Client: How does a nanobody grip a largely helical surface where greasy leucines lie among charged side chains? My target is a MerR family transcriptional regulator from Gammaproteobacteria.

Target sequence: MTRKMQTVIRGEILEEEVVLTLGELCRVCRLPADELLVMVDEGIIEPLERGPTTQWRFHGASVRRVHRAVQLHRDLGVNWAGAALALELLEEMESLRQRLQRLEGHP

Starting nanobody: DVQLVESGGGLVQAGGSLRLSCAASGFTFSFYLMYWGRQAPGKGREWVSGIMPRGNKMAYASSVKGRFTISRDNAKNTLYLQMNNLKPEDTALYYCARLSLSLENGKILVSNHWGQGTQVTVSS

Backbone model:
């Protein structure tokens, strides 16, 4: 016997040129720094360069990953490690779809 | 119909080992991310470990890293959890789950399905 839960994930997209500090990312995502630090530890987001947290910079695409991870965590009850794995699967799917479109002549 | 049937639970002494199995049917097993979750009495569900469809990447909750190993056999449609160095706090109902992702018009539909579970009880 199998039980089911589901949710629809939507992510916001920031311009590719945007670079955020940890504090700015906290404000944009409306999350405390402690949660974002856990997400860095689990590989959900990654600073552009290693170093002290005060020097961390994040690509704007990190906002999309944080929002997706939060939805997975909240709506399906996965922890941050599970959310990280699911995000990798999702991104693999998106990548394969884009490659298929290019091979079919839809650049 | 998605079917997930867990087995291999039981009573074990602290420090012991168990191997859980999950027999899957009703879907193409190799297409899906699979995971183990657990629920201790009076507590919410906890994600334990997951594995990618091809079995090439795994993730673990920090509480079980180094002690538990997830694996899958796509030819047998079976998911496994090898649990070593078990502790009383590992006592829980362990359940197998399938995660489904789809993309549609800028939306991501995510769902999971889980079985009834198999009880693991670790005595001190």
């Amino acid at each position: 016997m199998t039980r089911k839960m589901q949710t629809v994930i939507r992510g916001e997209i920031l311009e590719e040129e945007v670079v955020l500090t940890l504090g700015e990312l906290c404000r944009v995502c409306r999350l405390p720094a402690d949660e974002l630090l856990v997400m860095v530890d689990e590989g959900i987001i990654e600073p552009l360069e290693r170093g002290p947290t005060t020097q961390w910079r994040f690509h704007g695409a990190s906002v999309r990953r944080v929002h997706r991870a939060v939805q997975l965590h909240r709506d399906l009850g996965v922890n941050w490690a599970g959310a990280a794995l699911a995000l990798e699967l999702l991104e693999e799917m998106e990548s394969l779809r884009q490659r298929l479109q290019r091979l079919e002549g839809h650049p | 119909d998605v079917q997930l049937v867990e087995s291999g639970g039981g009573l074990v002494q602290a420090g012991g080992s168990l191997r859980l199995s999950c027999a899957a049917s009703g879907f193409t097993f190799s297409f899906y991310l699979m995971y183990w979750g657990r629920q201790a009495p009076g507590k919410g569900r906890e994600w334990v470990s997951g594995i990618m469809p091809r079995g090439n990447k795994m993730a673990y909750a920090s509480s079980v890293k180094g002690r538990f190993t997830i694996s899958r056999d796509n030819a047998k449609n079976t998911l496994y959890l090898q649990m070593n160095n078990l502790k009383p706090e590992d006592t829980a109902l362990y359940y197998c789950a399938r995660l489904s992702l789809s993309l549609e018009n800028g939306k991501i539909l995510v769902s999971n399905h889980w079985g009834q579970g198999t009880q693991v009880t670790v005595s001190s």

Consultant: It has to cover nonpolar surface without stranding charges away from water. All structures and binding outcomes here are computational estimates, and none has been measured. Each trial mutates the parent sequence, meaning the best design so far, and is compared with it. Numbering runs sequentially along each chain, not by an antibody scheme.

Client: What does K57→W do in the binder's CDR2?

Consultant: K57 lies against target L85 and forms a salt bridge with target E88. Predicted affinity falls. Tryptophan still meets L85, but the pose shifts and other contacts drop away. Losing the charge pair probably contributes.

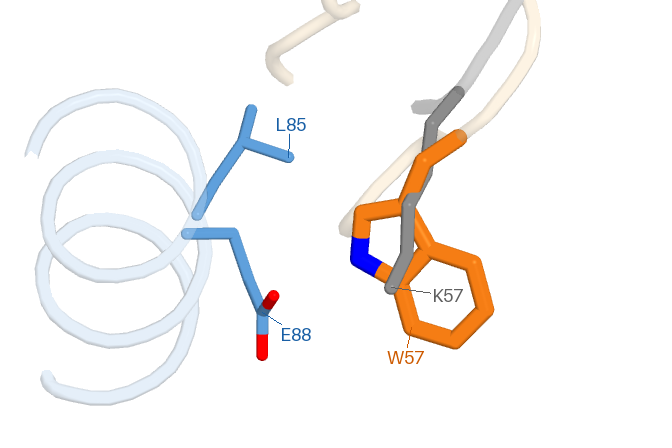
Close-up of K57→W, with the old side chain gray, the new one orange, and target L85 and E88 blue. Dashes in these pictures mark polar contacts in a single prediction; the discussion ignores those that don't recur across predictions.

Client: And N112→F, in CDR3?

Consultant: N112 hydrogen-bonds to the backbone of target M5. The mutant is expected to be a stronger binder and becomes the parent sequence. Phenylalanine trades those bonds for contact with target L76. Binder L99 also reaches L76, and binder Y60 gains a backbone hydrogen bond to target N79, though some other contacts go. The benefit may lie in this wider rearrangement.

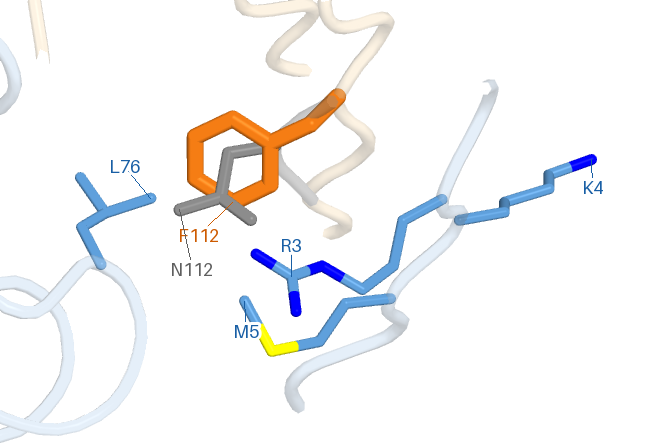
N112→F beside target R3, K4, M5 and L76.

Client: What about A59→L in CDR2?

Consultant: A59 rests against target A81. Predicted affinity falls sharply, and no reliable bound arrangement emerges. With one alanine facing another, there is probably too little room for leucine.

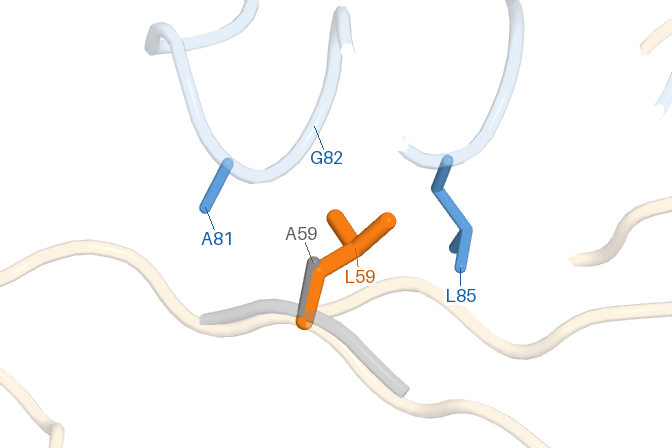
A59→L laid onto the earlier design's pose, near target A81, G82 and L85.

Client: How does L33→E fare in CDR1?

Consultant: L33 touches target L85, A86 and L89. Predicted affinity is about the same, so leucine stays. Glutamate still reaches L85 and L89, perhaps using its methylene groups while its charge stays near water.

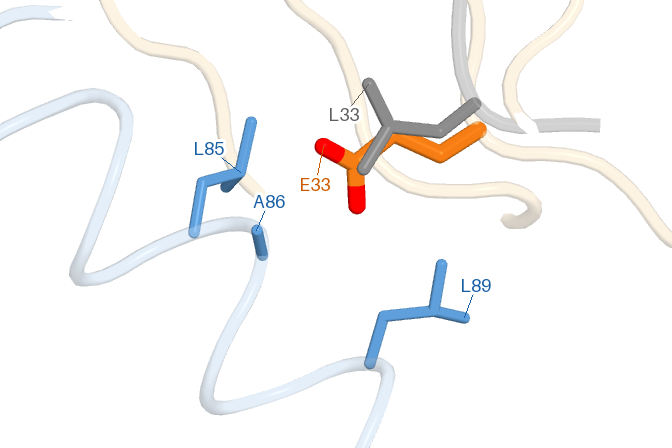
L33→E with target L85, A86 and L89.

Client: And I108→S in CDR3?

Consultant: In this parent sequence, I108 nestles against target R68, L72 and L90. A weaker binder is expected. Serine only grazes L90, which suggests that this patch needs a larger nonpolar side chain.

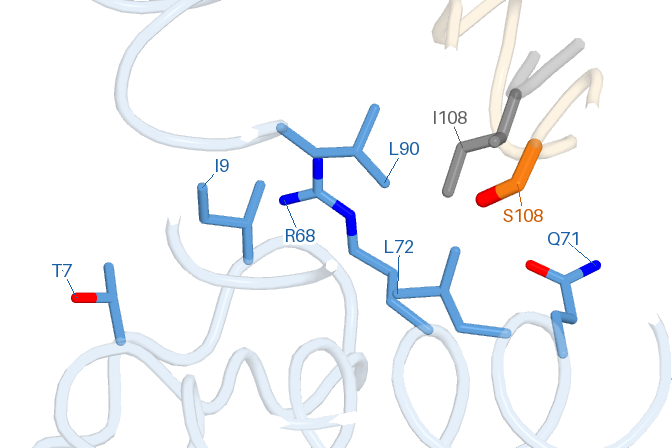
I108→S near target R68, Q71, L72 and L90.

Client: What happens next door, with L109→N?

Consultant: L109 has no persistent contact with the target here. Predicted affinity holds steady. Asparagine finds no lasting partner either, so this side chain probably matters little to the interface.

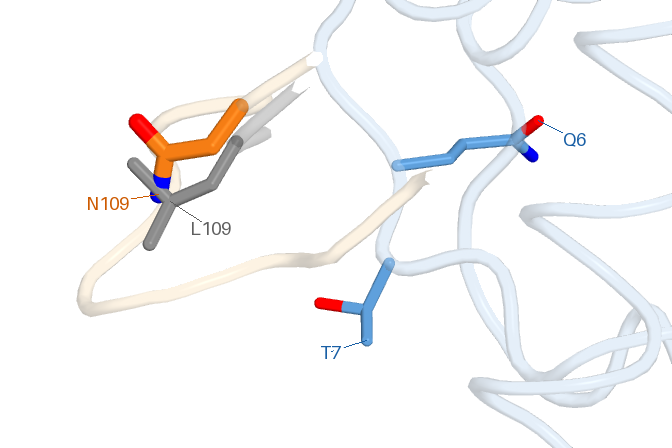
L109→N beside target Q6 and T7.

Client: Suppose we return to binder position 112, with F112→S?

Consultant: F112 leans on target L76. Predicted affinity hardly moves, and phenylalanine stays. Serine just brushes L76, while binder V110 gains contact with target D75. The ring thus seems dispensable, and its packing alone cannot explain the earlier gain over asparagine.

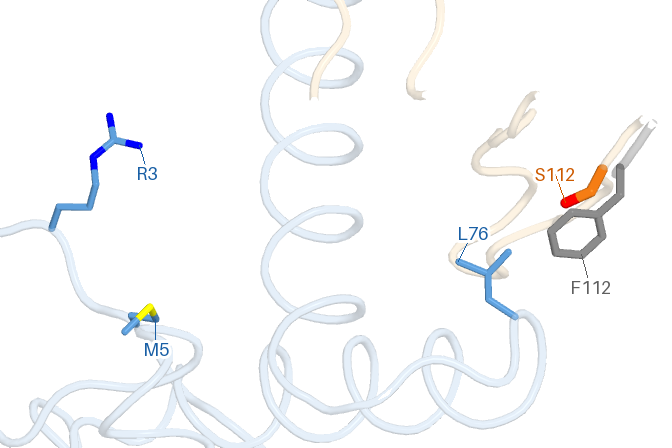
F112→S with target R3, M5 and L76.

Client: What about V110→T, also in CDR3?

Consultant: V110 likewise touches target L76. Predicted affinity rises, and T110 joins F112 in the parent sequence. Threonine, similar in shape but bearing a hydroxyl, keeps that contact, and binder K57 regains target L85. No new hydrogen bond appears, so the contacts leave the gain largely unexplained.

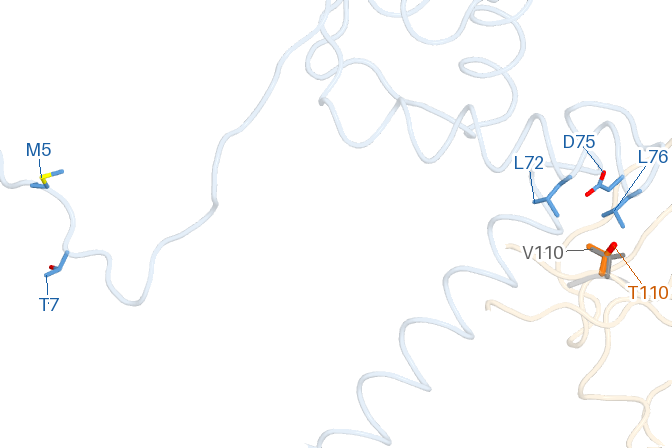
V110→T near target L72, D75 and L76.

Client: And L101→W in the same loop?

Consultant: L101 lies along target A86, L89, L90 and M93. This mutant is expected to bind more weakly. Tryptophan keeps the other partners but loses A86, possibly because its broad ring cannot settle as close to the helix.

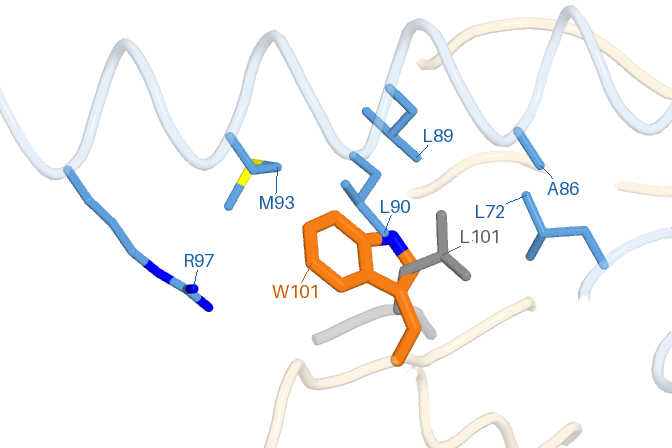
L101→W against target A86, L89, L90 and M93.

Client: What does G50→L do in CDR2?

Consultant: G50 makes only glancing contact with target L85. Predicted affinity rises, so L50 is carried forward. Leucine fits against target G82 and L85, plausibly filling space left between two glycines. Binder Y35 also gains a hydrogen bond to the backbone of target L76, although some packing is lost elsewhere.

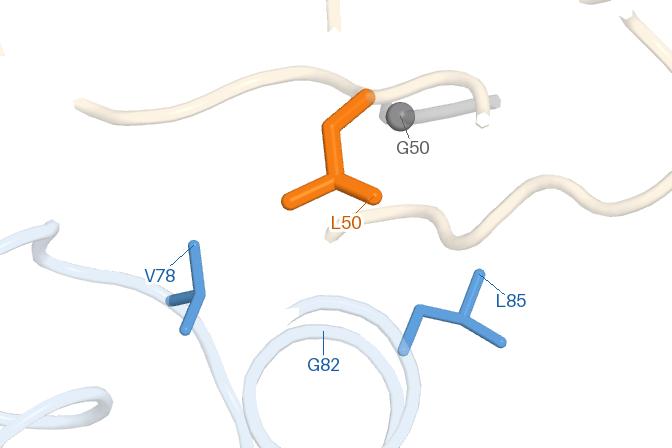
G50→L with target V78, G82 and L85.

Client: And nearby, M52→N?

Consultant: M52 spans target L85, E88 and L89. Expected binding is much the same, and methionine is retained. Asparagine touches only L85, so the longer reach apparently adds little.

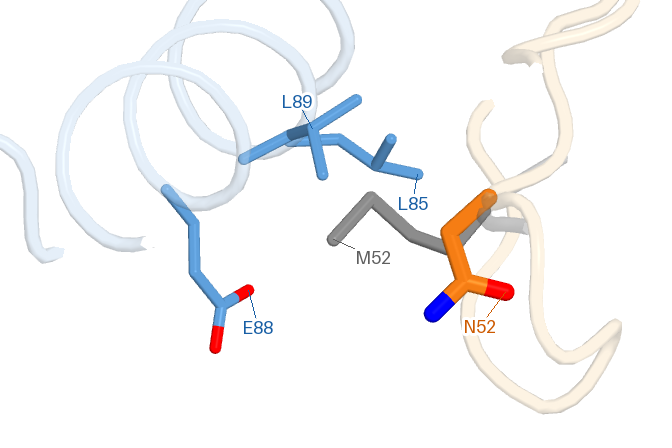
M52→N beside target L85, E88 and L89.

Client: How about L103→V in CDR3?

Consultant: L103 sits against target R68, L90 and E94. The trial leaves predicted affinity essentially unchanged. The shorter valine keeps L90 and E94, suggesting that contact with R68 is optional here.

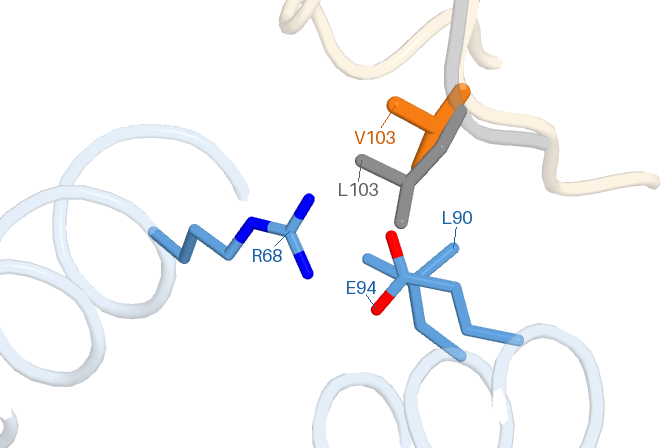
L103→V among target R68, L90 and E94.

Client: What comes of T110→P?

Consultant: T110 contacts target L76. An equally good binder is expected, more or less, and threonine stays. Proline keeps that contact, while binder L101 picks up target L72 and L76. Since proline has no hydroxyl, that group is unlikely to be essential.

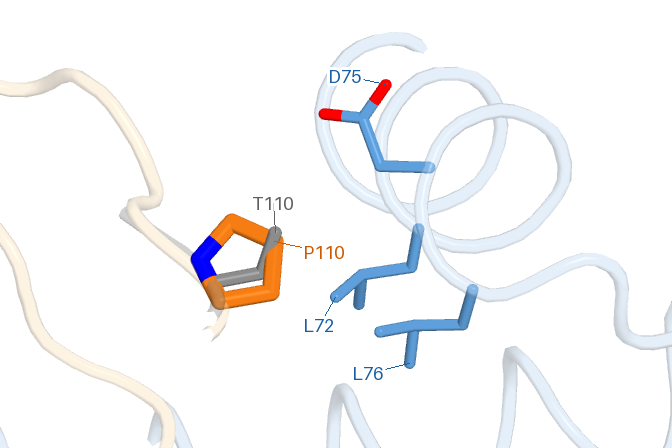
T110→P near target L72, D75 and L76.

Client: And L33→D, back in CDR1?

Consultant: L33 now touches target A86 and L89. Predicted affinity falls. Aspartate keeps only L89, and binder L50 loses target G82. Being shorter than glutamate, aspartate may hold its charge too near the nonpolar surface. The two trials have different parent sequences, though, so length may not be the whole story.

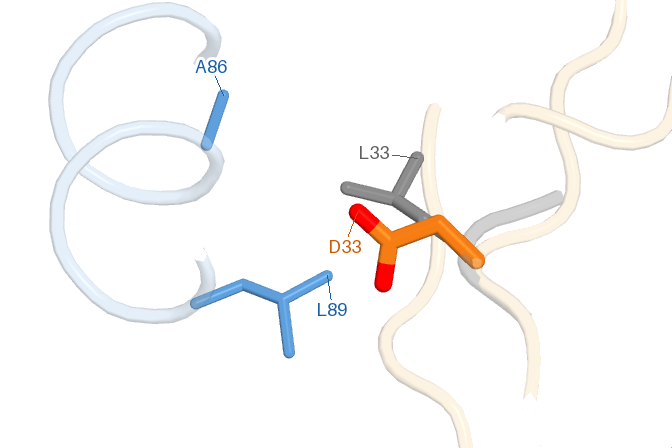
L33→D with target A86 and L89.

Client: What about L103→W?

Consultant: The leucine's partners are still target R68, L90 and E94. There is no appreciable change in predicted affinity. Tryptophan meets the same residues, so there seems to be room for bulk but no reward for it.

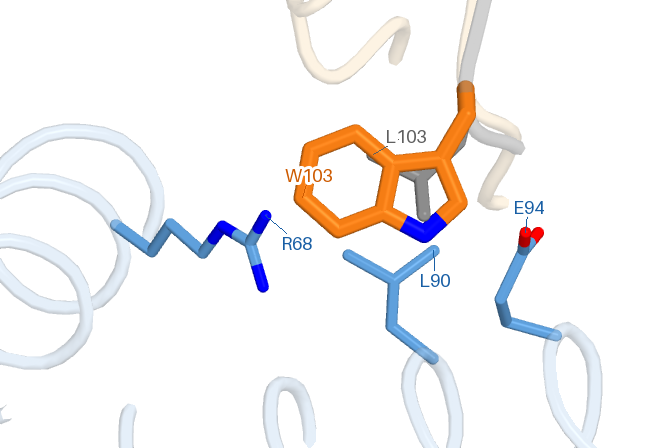
L103→W beside target R68, L90 and E94.

Client: And a charge there, L103→K?

Consultant: This replaces the same leucine packing, and predicted affinity stays level, so L103 remains. Lysine forms a salt bridge with target E94 but also approaches the positive target R68. Attraction and repulsion may roughly cancel.

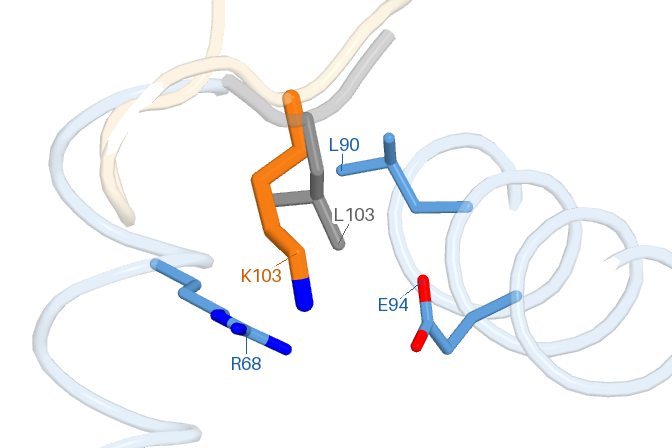
L103→K with target R68, L90 and E94.

Client: What does Y35→F do in CDR1?

Consultant: Y35 hydrogen-bonds to the backbone of target L76. Modelled binding is comparable, and tyrosine is kept. Phenylalanine gives up the bond but lies against target L76 and V78, which may compensate.

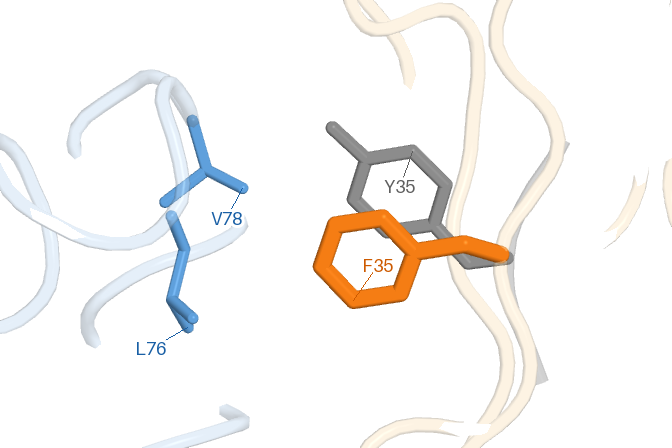
Y35→F near target L76 and V78.

Client: And P53→W in CDR2?

Consultant: P53 rests on target L89. The mutant is expected to be a weaker binder. Tryptophan touches target L89 and E92, but binder L50 loses target L85 as other contacts rearrange. Adding bulk or removing proline's constraint may disturb how the loop sits.

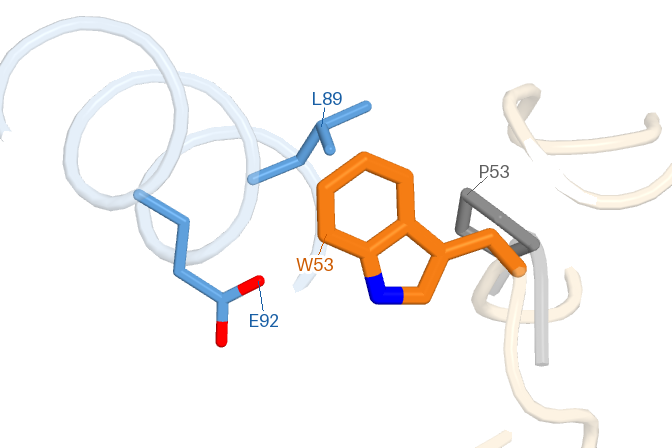
P53→W beside target L89 and E92.

Client: Which design comes out best overall?

Consultant: The one carrying G50→L, V110→T and N112→F. It is expected to be a far stronger binder than the start, and its interface is predicted with confidence.

Final sequence: DVQLVESGGGLVQAGGSLRLSCAASGFTFSFYLMYWGRQAPGKGREWVSLIMPRGNKMAYASSVKGRFTISRDNAKNTLYLQMNNLKPEDTALYYCARLSLSLENGKILTSFHWGQGTQVTVSS

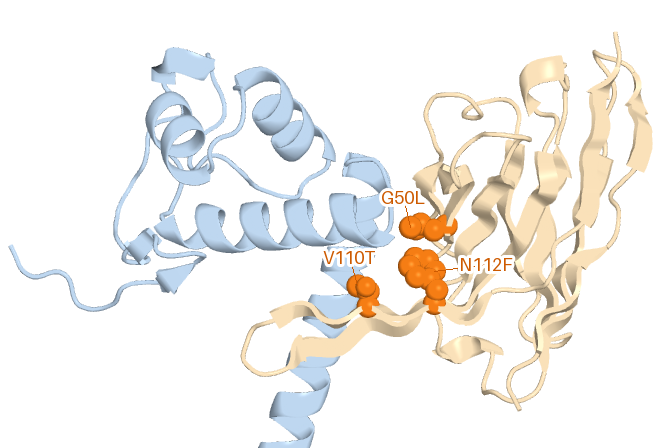
The whole final complex, with the target pale blue, the binder pale orange, and the side chains that differ from the start as orange spheres.

Client: So what does this target want from a binder?

Consultant: The predictions favor well-fitted nonpolar side chains along its helices: binder L50 against target G82 and L85, binder L101 at target A86, and binder I108 against target L72 and L90. Binder L99, T110 and F112 gather around target L76, though proline serves about as well at 110 and serine at 112. Framework residues W47 and Y60 meet the target loop around N79, but no trial tests them.

They also favor keeping binder K57 paired with target E88, a small residue at binder position 59, and proline at 53. Binder positions 35, 52, 103 and 109 tolerate the mutations tried. The choices to avoid are leucine at 59 above all, then tryptophan at 53, 57 or 101, aspartate at 33, and serine at 108.